The target is an intradiol ring-cleavage dioxygenases domain-containing protein from Burkholderiales.

Target sequence: MTQFSHDDRRKFIGWLARILMATPLVAVATTKLKPTPAVTVGPFYPPQPMGLPFFGAKALNPLPEGNDLTIGPGGRQSEGEKINLSGRVMNTAGQVLPGIRVEIWQVDARGHYAVEKAADKDPGFTGYGAVRTDAAGRYGFTTIRPQGYARYGGLIKRAAHVHLRVSGGGLTPFATEVWFAGDPGNERDSFISRIDDPQLRDRMLVRLSRVEAGLPAGTFDVVVPDA

Starting nanobody, numbered sequentially: QVQLQESGGGLVQAGGSLRLSCTYSGQTSSIFLVGWFRQAPGKERETVATIYLSNGITQYADAVKGRFTISRDNAKDTVYLEMNSLKPEDTAVYYCASGRWDSDGDEDLNWGQGTQVTVSS

Structure prediction before any mutation:
């Protein structure tokens, strides 16, 4: 299971050395970037589902690491609207962070997390991906646009979202969520509506646009909090 | 088993206020959320508000945001629904329900018997 390959790391190191010698890293001179709002990992985090007795969730083993969540065992294609989700990881000084582990997880097109005990999960959707950021601090995944879901007769309602966690490189592990701009469920999702600063709330939204010959694509940048 | 008992319903004029209570008893260590539903005559039951018992996170239906407040008193095993600025459209039977954790992923709710709220115009 190959994340960013050894070849990618060689290219990364060489490119970074030229940038550092020729041009300074862009930093916000006097004002720190506000950190991306944190959101807890919740009970469905595939390496270590929290609240295991509450939801019948089981950790995934083996963990489906990689950047393409839409191809399951045997090359089986996932259901749902395929998308590309990418971004950069940076600190509050605006410096990109290379070599950072980025994990995502989300429901499949049928509304199930991979760790859940459900008979009708989509066998073509891995439900989890993990990559490392490159020299420019970039990560990328192919996944699906999730639907919102309800649990417990509607007492729990969530808009379409993707969970995201960053770790490694001496960071305290940091988790957040990605919502989709224009999704009508966002107004009813208490997790995004609790973010009082409207500019920070807007930063939690990915805006998908169609690339000419490719999948719809959107960018979500992560600003990790200070240690 | 968990038992739920609603109270505090009644007749109130439009613009008025009521406070509903939901007291739960029995095997309460397994419940992690409590919420309110309502059902008006001839309509489907709909969610009103939810509270997580451990951390107090809340969720509201659009129609009641800013007017209703759900709260908890874990020492009394009670959840409250404070209803302000009531409208005739809020007229319904209000049901308390609890969600319990289940290692098999069962999402069944335990229901109270309901309390009538009537808002006169």
């Amino acid at each position: 299971m190959t994340q960013f390959s050894h070849d990618d790391r060689r290219k990364f190191i060489g490119w970074l050395a030229r940038i550092l010698m020729a041009t300074p890293l862009v930093a916000v001179a006097t004002t720190k970037l506000k950190p991306t709002p944190a959101v807890t990992v919740g009970p469905f985090y595939p390496p270590q589902p929290m609240g295991l007795p509450f939801f019948g969730a089981k950790a995934l083993n083996p963990l489906p690491e990689g950047n393409d969540l839409t191809i399951g065992p045997g090359g089986r294609q996932s259901e749902g609207e395929k998308i590309n989700l990418s971004g950069r990881v940076m600190n509050t000084a605006g410096q990109v962070l290379p070599g950072i582990r980025v994990e995502i997880w989300q429901v499949d097109a049928r509304g199930h997390y991979a760790v859940e005990k459900a008979a009708d999960k989509d066998p073509g959707f891995t439900g989890y991906g993990a990559v490392r950021t490159d020299a420019a601090g970039r990560y990328g995944f192919t996944t699906i646009r999730p639907q919102g879901y309800a649990r417990y007769g509607g007492l729990i309602k969530r808009a379409a979202h993707v969970h995201l966690r960053v770790s490694g490189g001496g960071l305290t592990p940091f988790a957040t969520e990605v919502w989709f701009a224009g999704d009508p469920g966002n107004e009813r999702d208490s997790f995004i509506s609790r973010i009082d600063d409207p500019q920070l709330r807007d930063r939690m939204l990915v805006r998908l646009s169609r690339v000419e010959a490719g999948l719809p694509a959107g960018t979500f940048d992560v600003v990790v909090p200070d240690a | 088993q968990v038992q739920l008992q609603e109270s505090g319903g009644g007749l109130v004029q439009a613009g008025g206020s009521l406070r509903l209570s939901c007291t739960y008893s029995g095997q309460t260590s397994s419940i992690f959320l409590v919420g309110w539903f309502r059902q008006a005559p001839g309509k489907e039951r709909e969610t009103v508000a939810t509270i997580y018992l451990s951390n107090g996170i809340t969720q509201y239906a659009d129609a009641v945001k800013g007017r209703f407040t759900i709260s908890r008193d874990n020492a009394k095993d009670t959840v409250y629904l404070e209803m302000n600025s009531l409208k005739p459209e809020d007229t319904a039977v209000y049901y308390c329900a609890s969600g319990r954790w289940d290692s098999d992923g069962d999402e069944d709710l335990n229901w109270g018997q309901g309390t009538q709220v009537t808002v006169s115009s």

Every structure and binding outcome here is computed, and none has been measured.

## Variant 1: T28→I + G99→A + D102→N

Binder T28 has no stable contact, G99 grazes target Y152, and D102 shares a backbone hydrogen bond with target F54. Introducing these substitutions sharply decreases predicted affinity, so the starting design remains the current lead. No reliable pose emerges to explain why.

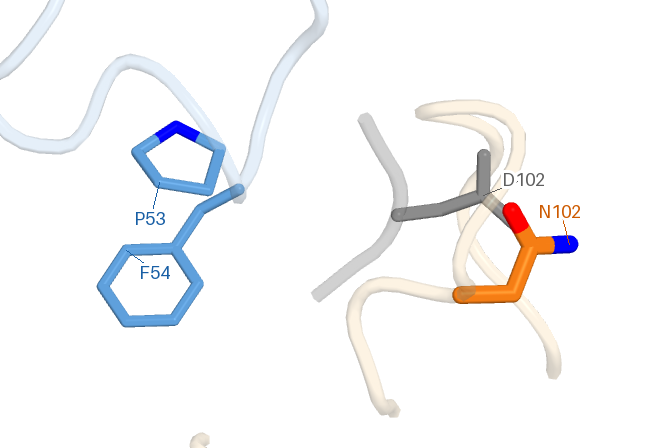
D102→N on the earlier pose near target P53 and F54, with the old side chain gray, the new one orange and target residues blue. Dashes in these pictures mark polar contacts in a single prediction; some don't hold up in repeat predictions, and the text doesn't count them.

## Variant 2: F32→W + D102→F + E107→L

F32 rests against target Y152 and I156, while D102 bonds to target F54. E107 salt-bridges target R151 and hydrogen-bonds to the Y152 backbone. Following the substitutions, predicted binding is greatly reduced. The placement is uncertain, though added bulk and lost polar contacts could both contribute.

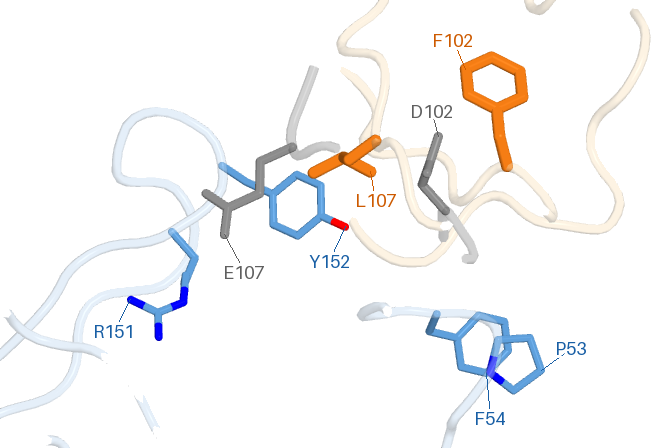
E107→L + D102→F on the earlier pose, with target F54, R151 and Y152.

## Variant 3: I57→D + Q59→W + G99→W

I57 lies against target R194, Q59 hydrogen-bonds to the target backbone at K157 and R188, and G99 skims target Y152. Modelled affinity afterward stands far below the current lead's. No dependable complex forms in the model, perhaps because two tryptophans need too much room.

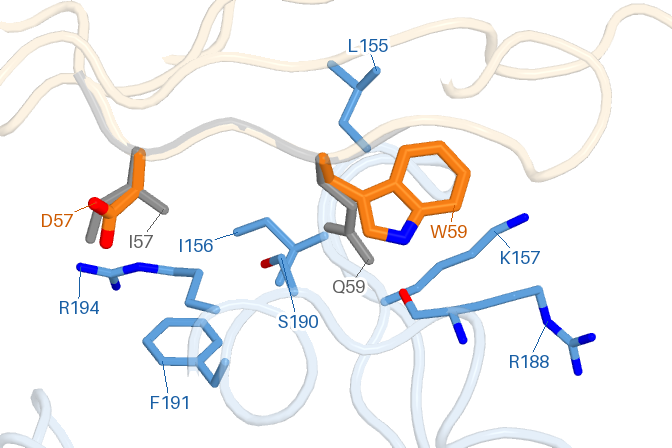
Q59→W + I57→D on the earlier pose, with target K157, R188 and R194.

## Variant 4: G99→L + D106→S + L109→H

These CDR3 residues all meet target Y152, L109 closely and the others lightly. The combination is predicted to be highly detrimental to binding. New contacts are unresolved, but leucine may crowd the space glycine leaves open.

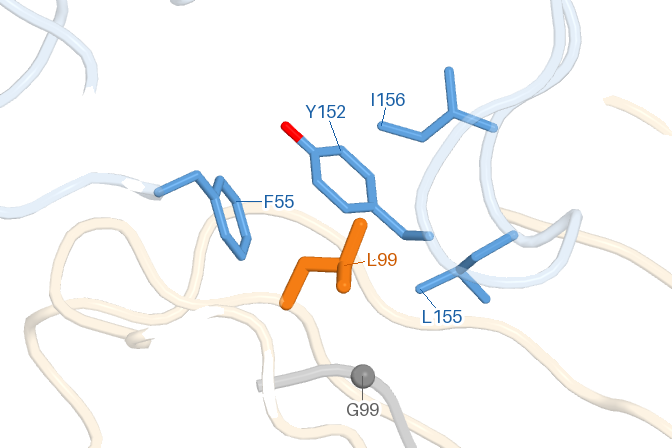
G99→L with target F55, Y152, L155 and I156.

## Variant 5: F32→I + E107→V + L109→W

All three original side chains contact target Y152, with F32 also reaching target I156 and E107 target R151. Computed binding deteriorates badly. There is no trustworthy pose, though reshaping so much of the tyrosine's surroundings could spoil the fit.

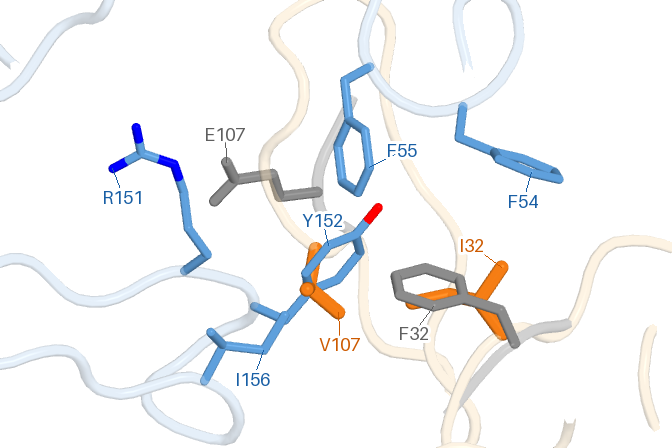
E107→V + F32→I on the earlier pose, with target R151, Y152 and I156.

## Variant 6: G35→S + T50→V + T58→V

G35 brushes target L155, while T50 both packs against it and hydrogen-bonds to its backbone. T58's backbone bonds to target S190. With these substitutions, the binder is predicted to fall far short of the current lead. Valine keeps threonine's shape without its hydroxyl, so losing T50's bond is plausible, although no clear pose confirms it.

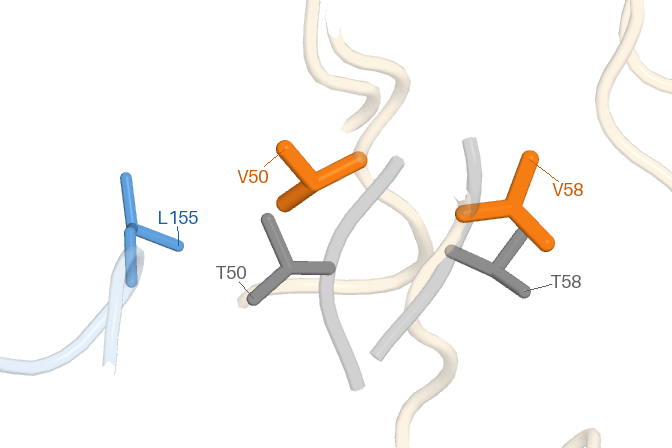
T50→V + T58→V with target L155.

## Variant 7: D104→E + E107→D + L109→P

D104 and E107 salt-bridge target K117 and R151 respectively, and L109 leans on target Y152. Introducing this set greatly lowers expected affinity and leaves the pose undetermined. The charges survive but their reach changes, and proline may distort CDR3.

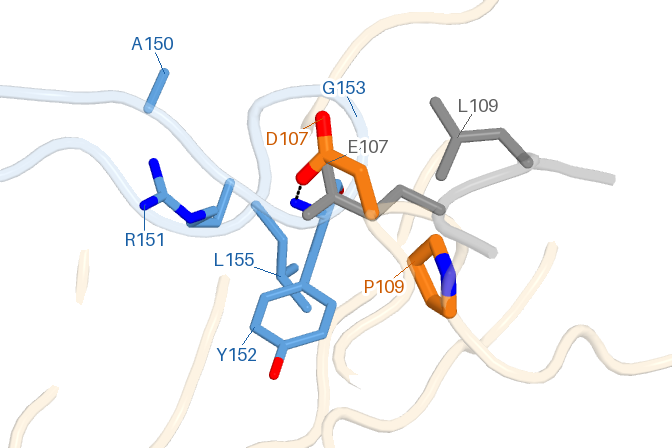
E107→D + L109→P with target R151, Y152 and L155.

## Variant 8: Y52→W + N55→D + I57→N

In CDR2, Y52 contacts target I156, N55 has no consistent partner, and I57 contacts target R194. Following these substitutions, predicted binding is enhanced, and this becomes the current lead.

W52 spans target I156 and F191, and D55 salt-bridges target R194. N57 hydrogen-bonds to target S190 while touching F191 and R194. The larger ring and complementary polar groups probably outweigh losses elsewhere, including bonds from binder Q59 and K65 to the target backbone at R188 and E187. Their individual contributions cannot be separated.

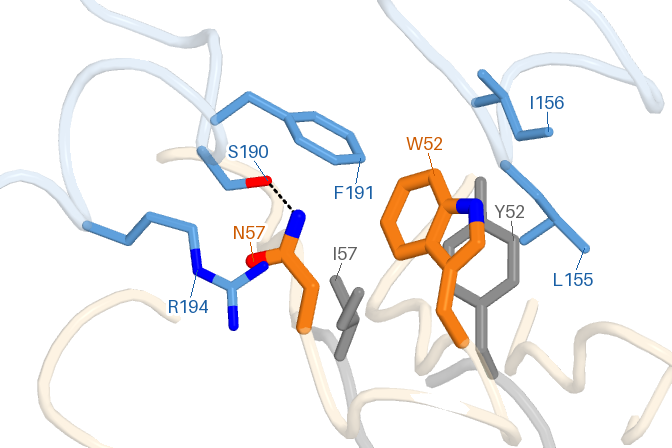
I57→N + Y52→W with target I156, S190, F191 and R194.

## Variant 9: A97→S + R100→K + D106→Y

A97 and D106 lack steady contacts, and R100 only grazes target F54 and Y152. Predicted affinity after the change stands far below the current lead's. No convincing pose results, and the sparse original contacts do not explain the drop.

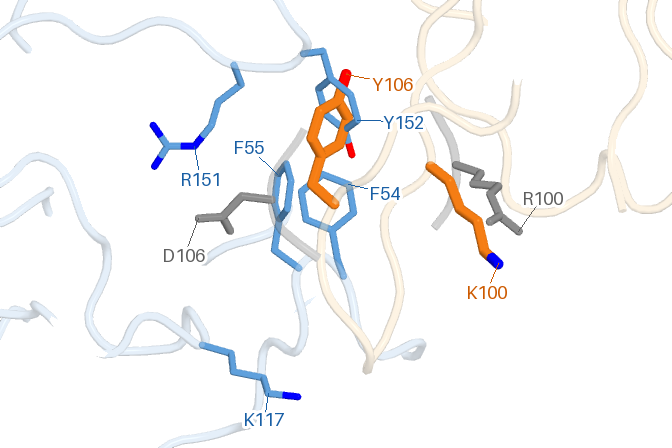
R100→K + D106→Y on the earlier pose, with target F54, K117 and Y152.

## Variant 10: A97→V + S103→N + E107→Y

A97 has no regular partner, S103 skims target F54 through G56, and E107 rests on target R151 and Y152. This set is predicted to harm binding severely. Each side chain grows, so crowding is possible, but the bound geometry is unresolved.

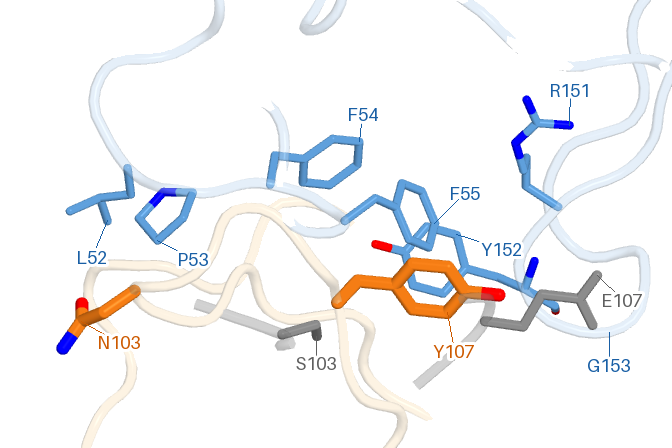
E107→Y + S103→N on the earlier pose, with target F54, R151 and Y152.

## Variant 11: L33→W + T58→Q + L109→I

L33 nestles among target Y152, L155 and I156. T58's backbone bonds to target S190, and L109 touches target Y152. Modelled binding deteriorates steeply, with no credible placement. Tryptophan may be too large for position 33, though it is not tested alone.

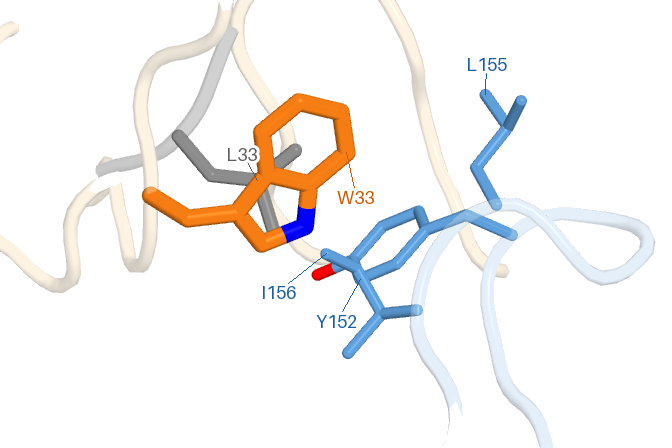
L33→W with target Y152, L155 and I156.

## Variant 12: L33→I + W101→R + D104→Y

L33 contacts target Y152, L155 and I156, W101 lies on target M50 and F54, and D104 salt-bridges target K117. With these substitutions, the binder outperforms the current lead in the predictions and replaces it.

I33 keeps the same partners, while R101 retains target M50. Y104 packs against target V115 and shares a backbone hydrogen bond with K117. Binder L109 also gains target L155. The new packing may compensate for the lost salt bridge.

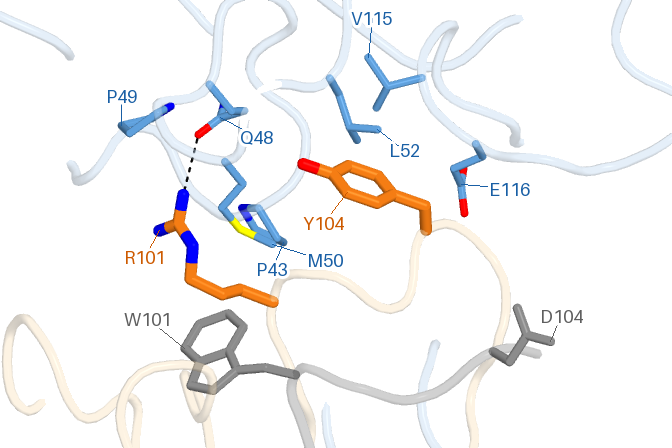
W101→R + D104→Y with target P43, M50 and V115.

## Variant 13: F32→S + D55→S + D108→R

F32 covers target P43, Y152 and I156, D55 pairs with target R194, and D108 brushes target Y152. Introducing these substitutions drastically decreases computed affinity. The pose is uncertain, but the serines probably sacrifice both aromatic packing and a salt bridge.

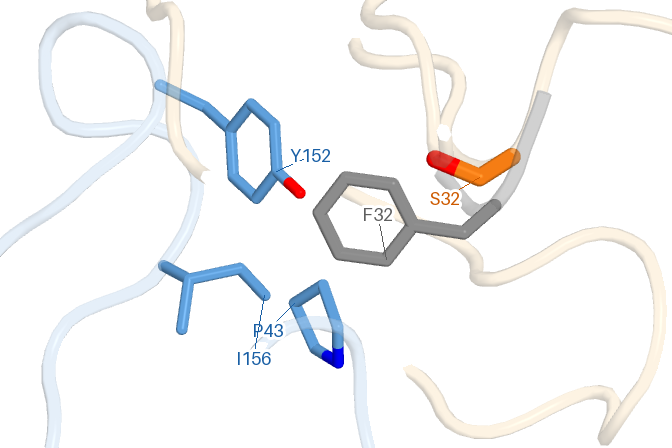
F32→S with target P43, Y152 and I156.

## Variant 14: G99→A + E107→I + L109→V

G99 grazes target Y152. E107 contacts target R151 and Y152, bonding to the latter's backbone, and L109 touches target Y152 and L155. Following the substitutions, modelled binding is enhanced, making this the current lead.

The pose shifts. I107 packs against target F44 and Y152, V109 keeps target Y152, and A99 skims target L155. Binder F32 and I33 lose target Y152, while W52 gains target P43 and T47 bonds to the target G154 backbone. Hydrophobic contact with F44 may favor this arrangement. G99→A also appears in variant 1, so its presence alone does not decide the outcome.

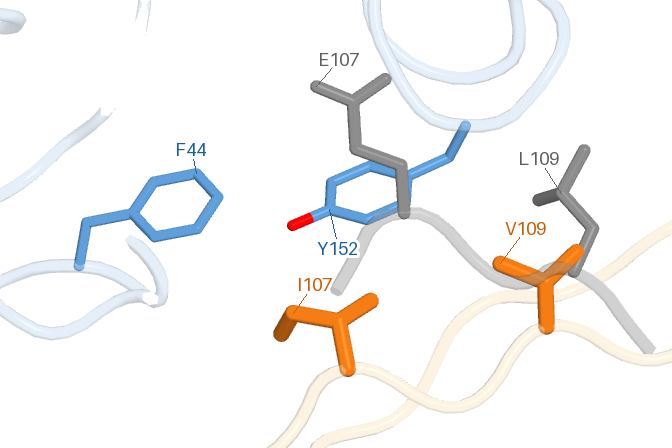
E107→I + L109→V with target F44 and Y152, the old binder overlaid on the new pose.

## Variant 15: G35→P + S103→E + G105→Q

G35 and G105 lightly touch target L155 and F55 respectively, while S103 has no lasting contact. Expected affinity afterward stands far below the current lead's. Without a reliable pose the reason is a guess, but replacing two glycines, one with proline, may strain the backbone.

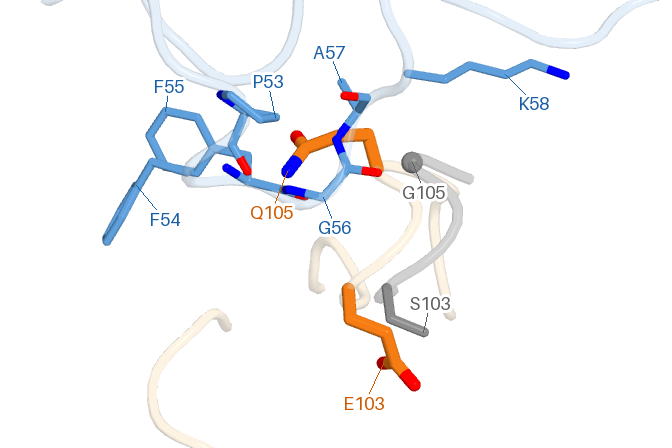
G105→Q + S103→E on the earlier pose, with target F54, F55 and G56.

## Variant 16: I33→V + R101→V + Y104→I

I33 contacts target L155 and I156. In the shifted pose, R101 hydrogen-bonds to the target P43 backbone and Y104 has no steady partner. The set is predicted to be strongly detrimental, so the current lead stays. New contacts cannot be assigned, but valine could loosen packing at 33 and remove the bond at 101.

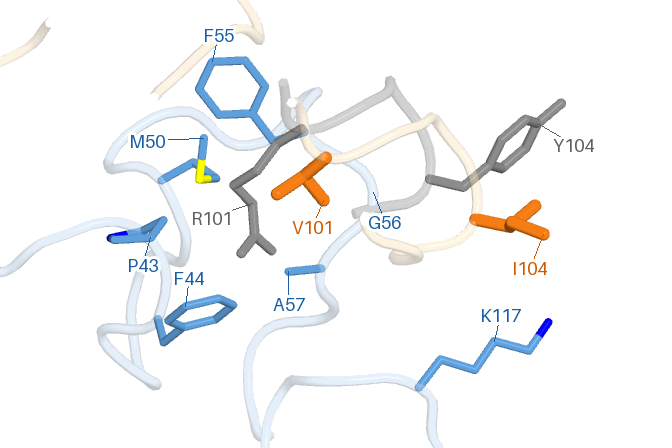
R101→V + Y104→I with target P43, M50 and K117.

## What the predictions favor

The best design is variant 14, which also carries the substitutions from variants 8 and 12. It has a confidently modelled interface and is predicted to bind far better than the start.

Final sequence: QVQLQESGGGLVQAGGSLRLSCTYSGQTSSIFIVGWFRQAPGKERETVATIWLSDGNTQYADAVKGRFTISRDNAKDTVYLEMNSLKPEDTAVYYCASARRDSYGDIDVNWGQGTQVTVSS

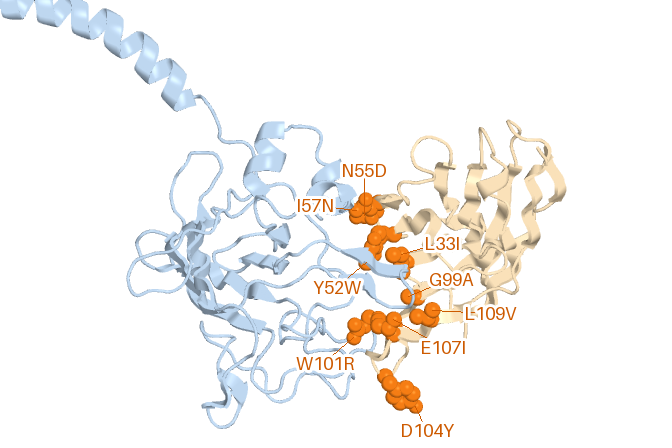
The final complex, with the target pale blue, the binder pale orange and side chains that differ from the start as orange spheres.

The predictions favor hydrophobic cover for target L155 and I156, supplied by binder F32, I33, F37, T50, W52 and A97. That means aromatics at 32 and 52 and a medium aliphatic side chain at 33. In CDR3, branched I107 and V109 suit target Y152, with I107 also reaching target F44. Similar residues at 107 and 109 appear in poorly performing combinations, so context matters.

Around the target's helical R188, S190 and R194, the models favor polar partners: acids at binder 55 and 62 for the arginines, and amides at 57 and 59 for the serine.

The predictions disfavor sets that put bulky residues at binder 33, 59 or 99, introduce proline at 35 or 109, or replace F32. Because every variant changes three residues, these preferences apply to combinations and are not established for any single substitution.